# Mutations at an antibody interface with an AsnC/Lrp ligand-binding domain

The target was a transcription regulator AsnC/Lrp ligand-binding domain-containing protein from Nitrososphaerota.

Target sequence: MTITVILHIYVESNKLENVCKLLNSMHEVSDVFEVTGDYDVIAVMEAESVSKFREILKTDLLKIEGIKAITSSIVLHTHKRNGEVLEV

Starting antibody Fv, with each chain numbered sequentially: VH: DVQLQESGPGLVKPSQSLSLTCTVTGYSITSIQDWNWIRQFPGNELEWMGYISSDGSTSYNPSLKSRISITRDTSKNQFFLQLNPVTTEDTATYYCARQNRTTLLLDYWGQGTLVTVSA VL: DIKMTQSPSLMSASPGEKVTMTCSASSSLYLTYWYQQKPRSSPKPWIYLDDTLVSGVPARFSGSGSGTSYSLTISSMEAEDAATYYCQQTDGRTSTFGAGTKLEIK

Here is the predicted structure of the unmutated complex.
Amino acid sequence: MTITVILHIYVESNKLENVCKLLNSMHEVSDVFEVTGDYDVIAVMEAESVSKFREILKTDLLKIEGIKAITSSIVLHTHKRNGEVLEV
Amino acid sequence: DVQLQESGPGLVKPSQSLSLTCTVTGYSITSIQDWNWIRQFPGNELEWMGYISSDGSTSYNPSLKSRISITRDTSKNQFFLQLNPVTTEDTATYYCARQNRTTLLLDYWGQGTLVTVSA
Amino acid sequence: DIKMTQSPSLMSASPGEKVTMTCSASSSLYLTYWYQQKPRSSPKPWIYLDDTLVSGVPARFSGSGSGTSYSLTISSMEAEDAATYYCQQTDGRTSTFGAGTKLEIK
């Protein structure tokens, strides 16, 4: 069983392209969006557990040069994905 | 202190299998990083061959995909290269190297081992 | 498969000269890295993420570039800088090395 995490990422203005490329290289990351508004990037990732997510956050994500801060939201339940409604 | 060391036979005959070992000290190969094989031909050209990730998944250079296998023994903290079959064109110095997953830099390299493929 | 060109293949410079070598890629989706290699030694990490110097690399070195064109510059050549420099490009799943630029001291 995996968990889904939505990452809201603030990036140094001159590091955005490289941060996105590094996020693209991570196989745990399924989506990378450059966005308008209060965040610079939204990424979606999968992890085996909250414990594994915390490890990836500490050893990989927070060490990416150019990331100023990450706010994460652990998905409690997915109702629809890729245009398909999911049953519980 | 992370160190990588290549070992294996220095001479292999054509049509046989090349097998090399990389022994890693100072870092667990099951921790978050990717473990690479790179070779350098006599003309000094470098070729990335492939890696095995911390979770055991692999990625290979498409030009080698039919002949290459990278495996590991986590209890000995070693990973391995097999290239089968080999030709004289596979004569090269073979390096193992760690790729940092955060930067993608090949940050630690072994000393390299020369493998000659000759009848 | 990443297609890339590194140039020149060979160059010479006198002490104090500015040196520039280039690395170009088939796509802007790749990250660029530089390695220094001296004879009978393994490549050493030198510049990563296009323009960041590895710890211990002299400040006279710099990396630059964007899109598909990248360069390594030495602001003032020193004898110890004579080496072969390889660029590497990667997307994290595959990698390609340039053919190298051999830099000699005059």

Every structure and binding outcome described here was computed, and none was measured.

## CDR-H3 and the light-chain loops

In trial 1, heavy Arg101→Thr + Thr102→Ala lowered predicted affinity relative to the starting design, which served as the reference. Heavy Arg101 had formed salt bridges with target Glu28 and Asp60. Heavy Thr102 had hydrogen-bonded to the backbone of target Thr59 and rested against Lys63 and Ile64. The variant could not be placed reliably on the target. Losing a positive charge between two carboxylates was a plausible cause, although the neighbouring hydroxyl was removed at the same time.

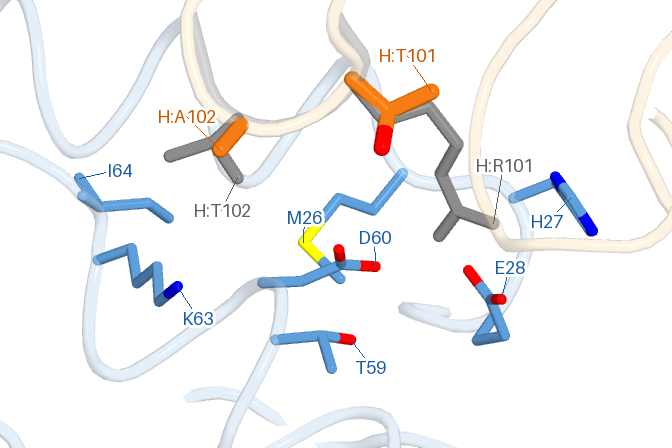
Heavy Arg101→Thr + Thr102→Ala is overlaid on the reference pose near target Glu28, Thr59, Asp60, Lys63 and Ile64, with old side chains gray, new ones orange and target residues blue. In every panel, a dashed line is a polar contact in that particular model; the text goes by what most predictions agree on, which may be fewer bonds.

Trial 2 tested heavy Leu104→Asp + light Tyr30→Gly, and predicted affinity fell. In the reference, heavy Leu104 lay against Leu22 and Ser25 on a target helix, while the backbone of light Tyr30 hydrogen-bonded to target Lys21. No dependable binding mode emerged for the variant. A carboxylate is costly to bury against leucine, and glycine may have loosened CDR-L1, so either mutation could have been responsible.

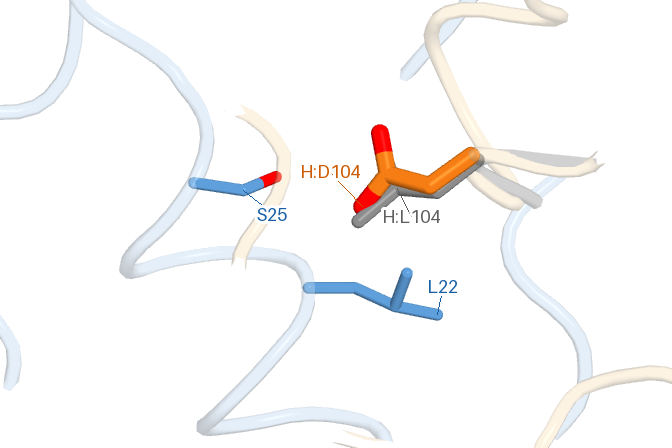
Heavy Leu104→Asp is overlaid on the reference pose beside target Leu22 and Ser25.

With heavy Arg101→Lys + light Asp91→Glu in trial 3, predicted affinity fell and the position of the antibody became uncertain. Both mutations preserved charge, and light Asp91 in CDR-L3 had only grazed target Ser25. The single amino group of lysine may have been less able than the broad guanidinium of arginine to engage target Glu28 and Asp60 together, but the paired mutation left this unproven.

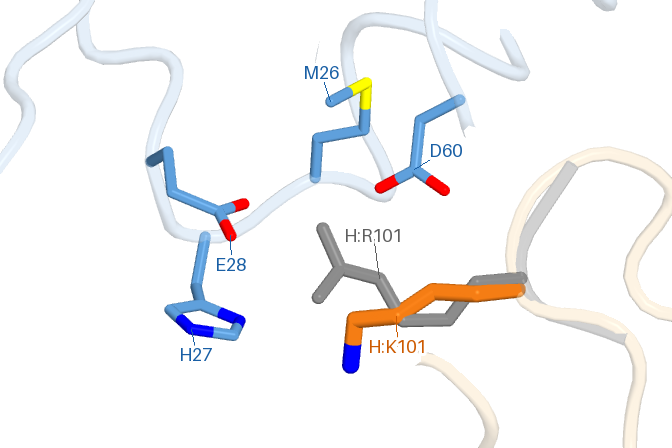
Heavy Arg101→Lys is overlaid on the reference pose near target Met26, His27, Glu28 and Asp60.

Heavy Thr103→Ile + Leu104→Met raised predicted affinity in trial 4, and this variant became the reference. Heavy Ile103, like the threonine before it, made only marginal contact with target Leu22. Heavy Met104 kept the packing on target Leu22 and Ser25 and also reached Met26, consistent with its longer, more flexible side chain.

Contacts shifted elsewhere too. Heavy Ile32 settled against target Ile56, and target His27 gained a hydrogen bond from heavy Asp34 and packing from heavy Tyr51. In exchange, heavy Thr102 left target Ile64, light Leu31 left target Asn18, and light Tyr30 lost its bond to target Lys21. The pair appeared to seat the heavy chain more closely, though their individual contributions were unresolved.

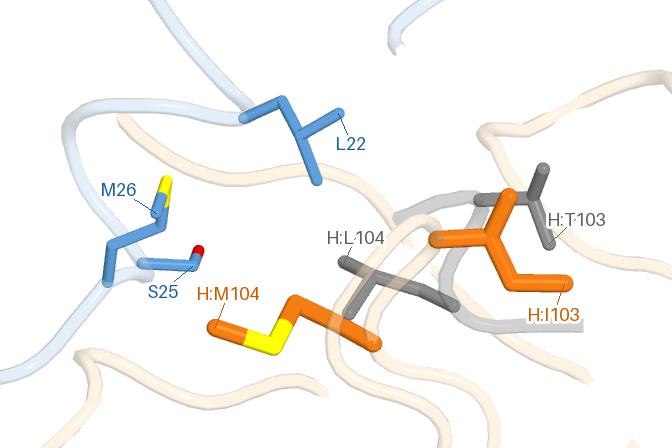
Heavy Thr103→Ile + Leu104→Met is shown with target Leu22, Ser25 and Met26.

## Polar residues at the interface edge

Trial 5 introduced heavy Asp55→Glu + light Asp91→Asn, which reduced predicted affinity. Heavy Asp55 in CDR-H2 had sat near the like charge of target Glu48, whereas the longer glutamate lay against target Lys52. Light Asn91 brushed target Asn24 and Ser25 just as the aspartate had. These local changes did not explain the decline, although heavy Met104 also lost its contact with target Met26.

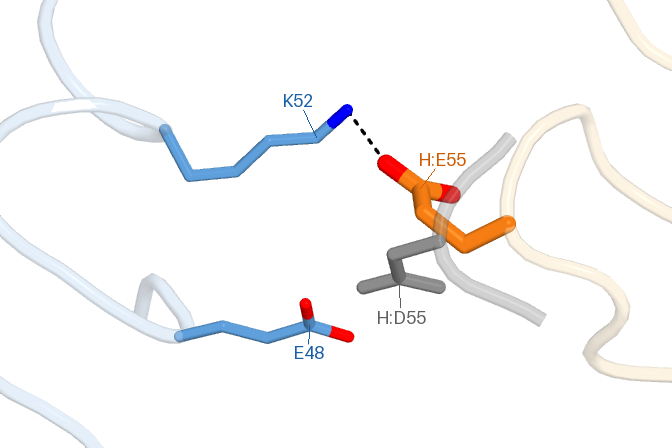
Heavy Asp55→Glu is shown with target Glu48 and Lys52.

In trial 6, light Ser28→Asp + Tyr30→Glu caused a large fall in predicted affinity, and no reliable complex was obtained. Light Ser28 had made slight contact with target Lys21, and light Tyr30 had packed against target Asn24. The nearby lysine evidently did not suffice to accommodate two new acids. Loss of the aromatic ring and the cost of desolvating the carboxylates were both possible explanations.

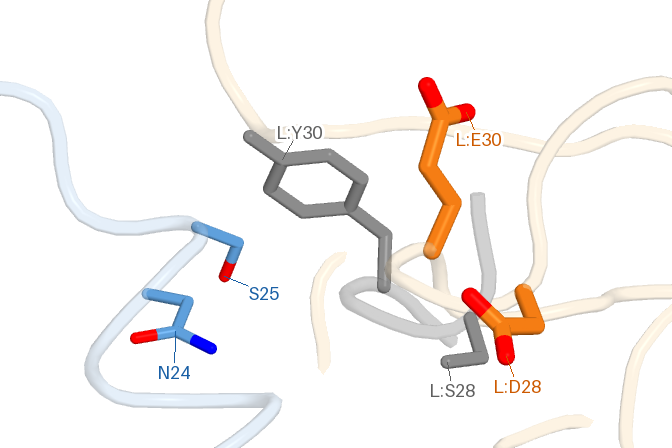
Light Ser28→Asp + Tyr30→Glu is shown with target Asn24 and Ser25.

## The target His27 loop and its surroundings

Predicted affinity rose with heavy Asp34→Tyr + Tyr51→Trp in trial 7, making this the new reference. Heavy Asp34 in CDR-H1 had offered one hydrogen bond to target His27. Tyrosine bonded to both the side chain and the backbone of that residue and packed against it, while heavy Trp51 in CDR-H2 maintained the packing of its predecessor. An exposed histidine can accept both aromatic and polar partners, and the pair probably enclosed it more fully.

Heavy Asp55 also gained a hydrogen bond to target His27, while coming close to the like charge of Glu28. The gain came despite lost contacts between heavy Thr102 and target Asp60, and between light Leu29 and Tyr30 and target Asn24.

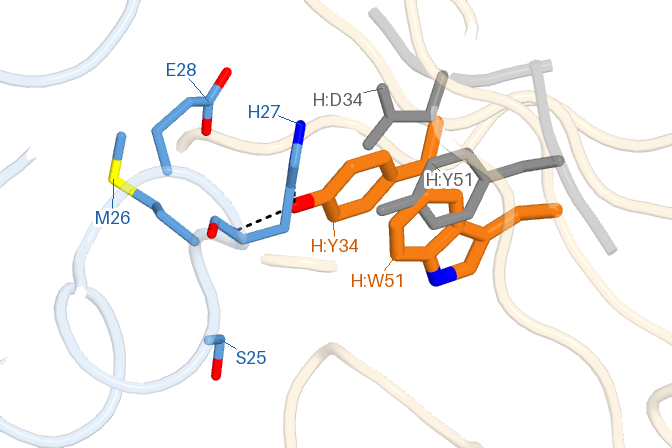
Heavy Asp34→Tyr + Tyr51→Trp is shown with target Ser25, Met26, His27 and Glu28.

Trial 8 combined heavy Tyr34→Phe + light Gly92→Pro, and predicted affinity dropped sharply. The variant had no well-defined pose. Phenylalanine lacked the hydroxyl with which heavy Tyr34 had bonded to target His27. Light Gly92 had been only loosely in contact with target Ser25, but proline could have distorted CDR-L3, so this trial alone could not assign the loss.

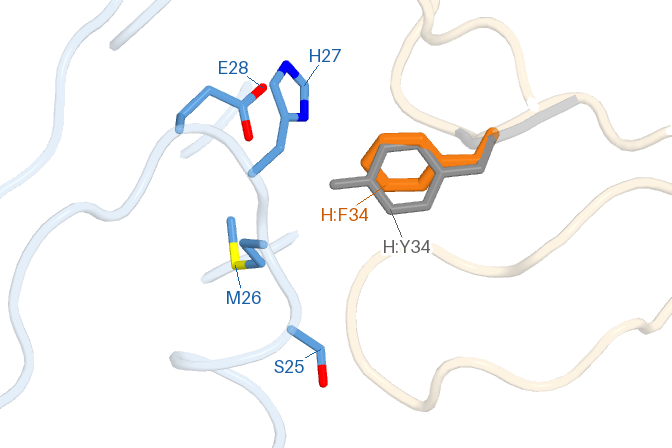
Heavy Tyr34→Phe is overlaid on the reference pose near target Ser25, Met26, His27 and Glu28.

Heavy Trp51→Tyr + Met104→Leu, in trial 9, lowered predicted affinity greatly. Both mutations restored starting residues. Heavy Tyr51 still packed on target His27 and added a hydrogen bond to it, but heavy Leu104 retained only target Leu22, giving up Ser25 and Met26. Heavy Ile32 also lost target Glu55 and Ile56, and heavy Tyr34 lost its bond to the His27 backbone.

The light chain gained contacts, with Tyr30, Leu31 and Arg93 reaching target Lys21, Asn18 and Asn24, respectively. This pattern suggested that added light-chain contacts could not compensate for a less closely seated heavy chain.

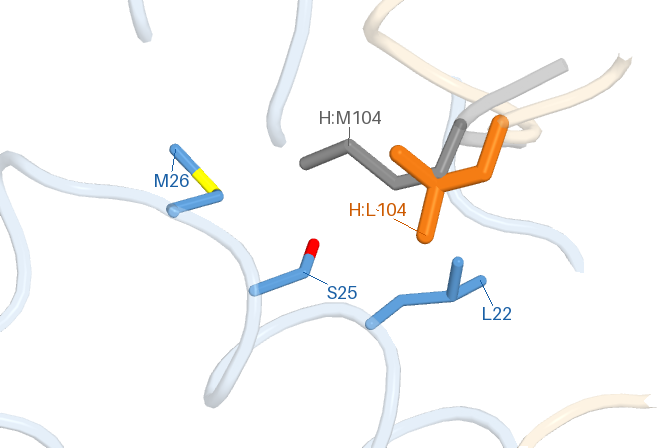
Heavy Met104→Leu is shown with target Leu22, Ser25 and Met26.

In trial 10, heavy Ile103→Glu + light Asp91→Glu produced a steep fall in predicted affinity and left the binding mode unresolved. Both original residues were peripheral, with heavy Ile103 near target Leu22 and light Asp91 near target Asn24 and Ser25. Their sparse contacts explained little. A charge near the leucine may have been unfavourable, but light Glu91 had also been present in the declining variant of trial 3.

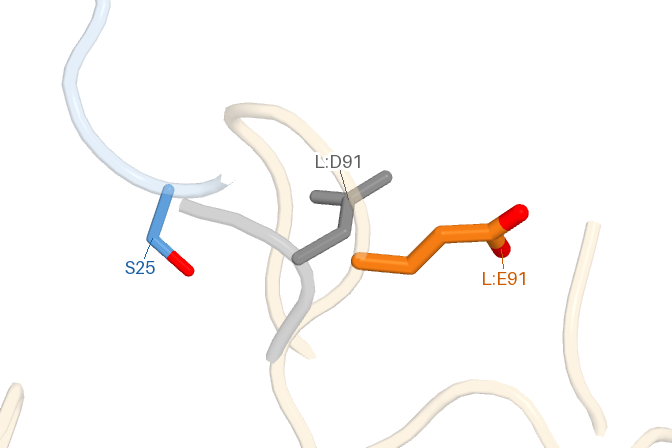
Light Asp91→Glu is overlaid on the reference pose beside target Ser25.

Trial 11 made the single mutation heavy Ser57→Arg, and predicted affinity fell sharply. This CDR-H2 serine had both packed against target His27 and hydrogen-bonded to it. Arginine kept the packing but lost the bond. The position therefore seemed to suit a small polar residue better than a long, charged one, which may have crowded the other groups around the histidine.

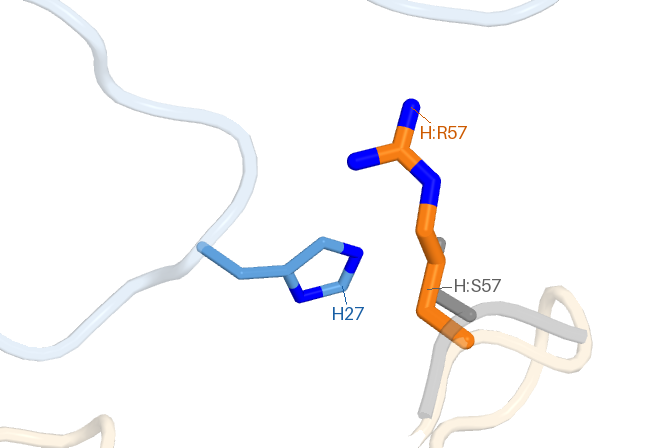
Heavy Ser57→Arg is shown with target His27.

Heavy Tyr34→Phe, tested alone in trial 12, brought a large fall in predicted affinity, with no trustworthy pose. The only chemical difference was the hydroxyl, so its hydrogen bonds to the side chain and backbone of target His27 were probably central to the interface. This mutation was also sufficient to account for the decline in trial 8, leaving the effect of light Pro92 unknown.

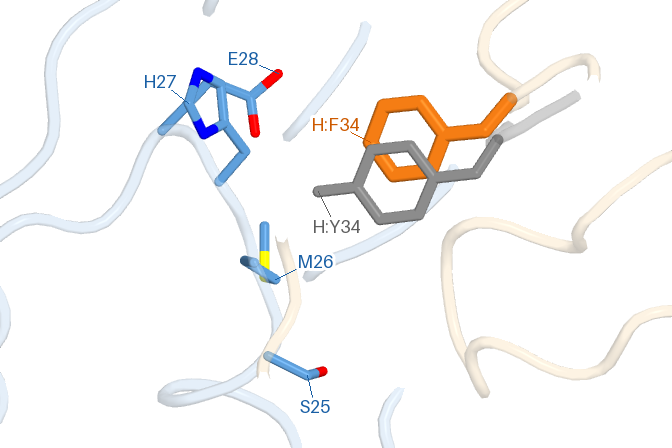
Heavy Tyr34→Phe is shown with target Ser25, Met26, His27 and Glu28.

## Positions around the two target helices

Light Ser28→Thr left predicted affinity essentially unchanged in trial 13, and the reference was retained. Both residues hydrogen-bonded to target Lys21 through their own backbone. An added methyl group would be expected to matter little to such a contact.

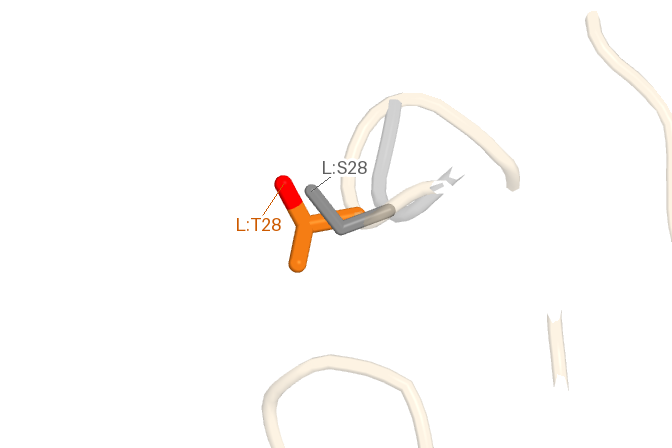
Light Ser28→Thr is shown, with no target residue near enough to be drawn.

In trial 14, heavy Ile103→Val + light Gly92→Phe reduced predicted affinity greatly. The antibody adopted a different pose. Heavy position 103 moved from the edge of target Leu22 to pack on Leu62, and light position 92 moved from the edge of target Ser25 to pack on Ser72 and Ile74. A bulky ring in place of glycine may have been incompatible with the original arrangement, although the valine could also have contributed.

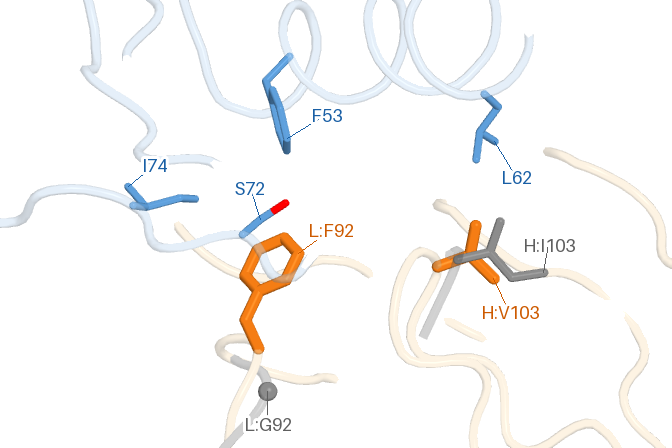
Heavy Ile103→Val + light Gly92→Phe is shown with the reference binder overlaid on the new pose, near target Phe53, Leu62, Ser72 and Ile74.

Trial 15 tested heavy Ile32→Thr, and predicted affinity rose. The variant became the reference. The isoleucine in CDR-H1 had packed on Glu55 and Ile56 of the target helix that carries Asp60. Threonine preserved both contacts, extended them to target Thr59 and Asp60, and hydrogen-bonded to Asp60.

Its neighbours engaged the same helix: the backbones of heavy Thr30 and Ser31 bonded to target Lys52, and heavy Ser31 also bonded to target Glu55. A smaller branched residue with a hydroxyl apparently matched this partly polar surface and allowed the loop to approach.

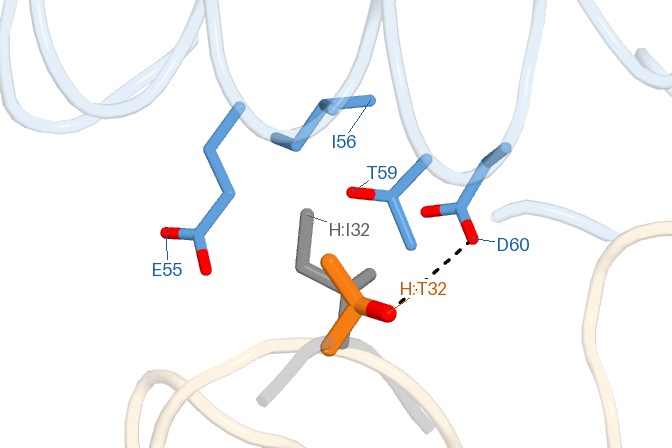
Heavy Ile32→Thr is shown with target Glu55, Ile56, Thr59 and Asp60.

With heavy Thr58→Ile + Leu105→Arg in trial 16, predicted affinity fell. Neither position, in CDR-H2 and CDR-H3 respectively, contacted the target consistently before or after mutation. Heavy Ser54 nevertheless lost its hydrogen bond to target Lys52. Direct contacts did not explain the result, which may have reflected a change in loop shape or support.

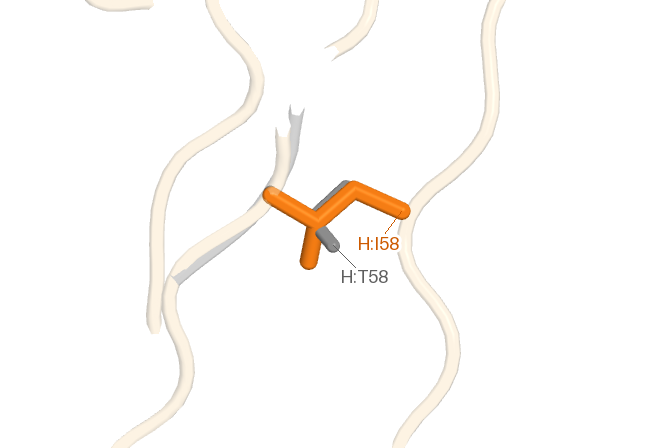
Heavy Thr58→Ile is shown, with no target residue near enough to be drawn.

## The resulting interface

The variant from trial 15 was the best overall, with a confidently modelled interface and a predicted affinity far above that of the start. It carried heavy Ile32→Thr + Asp34→Tyr + Tyr51→Trp + Thr103→Ile + Leu104→Met and an unchanged light chain.

Final sequence: VH: DVQLQESGPGLVKPSQSLSLTCTVTGYSITSTQYWNWIRQFPGNELEWMGWISSDGSTSYNPSLKSRISITRDTSKNQFFLQLNPVTTEDTATYYCARQNRTIMLLDYWGQGTLVTVSA VL: DIKMTQSPSLMSASPGEKVTMTCSASSSLYLTYWYQQKPRSSPKPWIYLDDTLVSGVPARFSGSGSGTSYSLTISSMEAEDAATYYCQQTDGRTSTFGAGTKLEIK

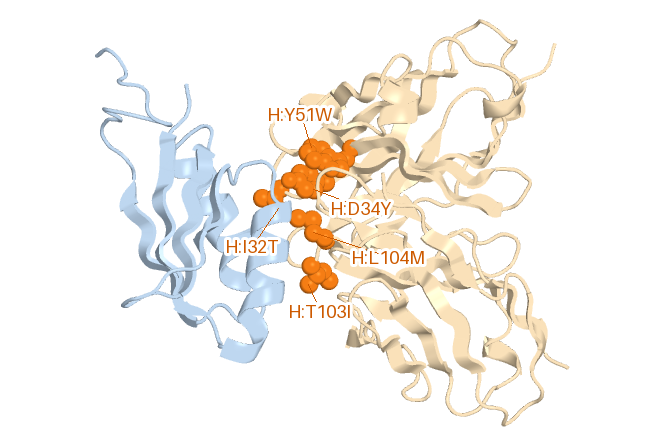
The whole final complex is shown with the target pale blue, the binder pale orange and side chains that differ from the start as orange spheres.

## What the predictions favoured for this target

The predictions favoured surrounding target His27 with aromatic and hydrogen-bonding groups. Heavy Tyr34 and its hydroxyl had the clearest support, accompanied by heavy Trp51 and Asp55. A small polar residue was preferred at heavy 57, although that serine was not among the contacts of the final model.

Along the target helix from Lys52 to Lys63, the models favoured small hydroxyl-bearing residues, particularly heavy Thr32, with heavy Thr30, Ser31, Ser54 and Thr102 nearby. Heavy Arg101 bridged target Glu28 and Asp60, and the patch formed by target Leu22, Ser25 and Met26 suited the flexible, nonpolar heavy Met104. The evidence for these two residues came from paired mutations. Light Tyr30, Leu31, Leu49 and Asp91 completed the interface along target Lys21 to Ser25, and light 28 tolerated serine or threonine.

The clearest mutations to avoid were phenylalanine at heavy 34 and arginine at heavy 57. With less certain attribution, the predictions also disfavoured replacing heavy Arg101, placing acids at heavy 103 or 104 or in CDR-L1, and altering light Tyr30, Asp91 or Gly92.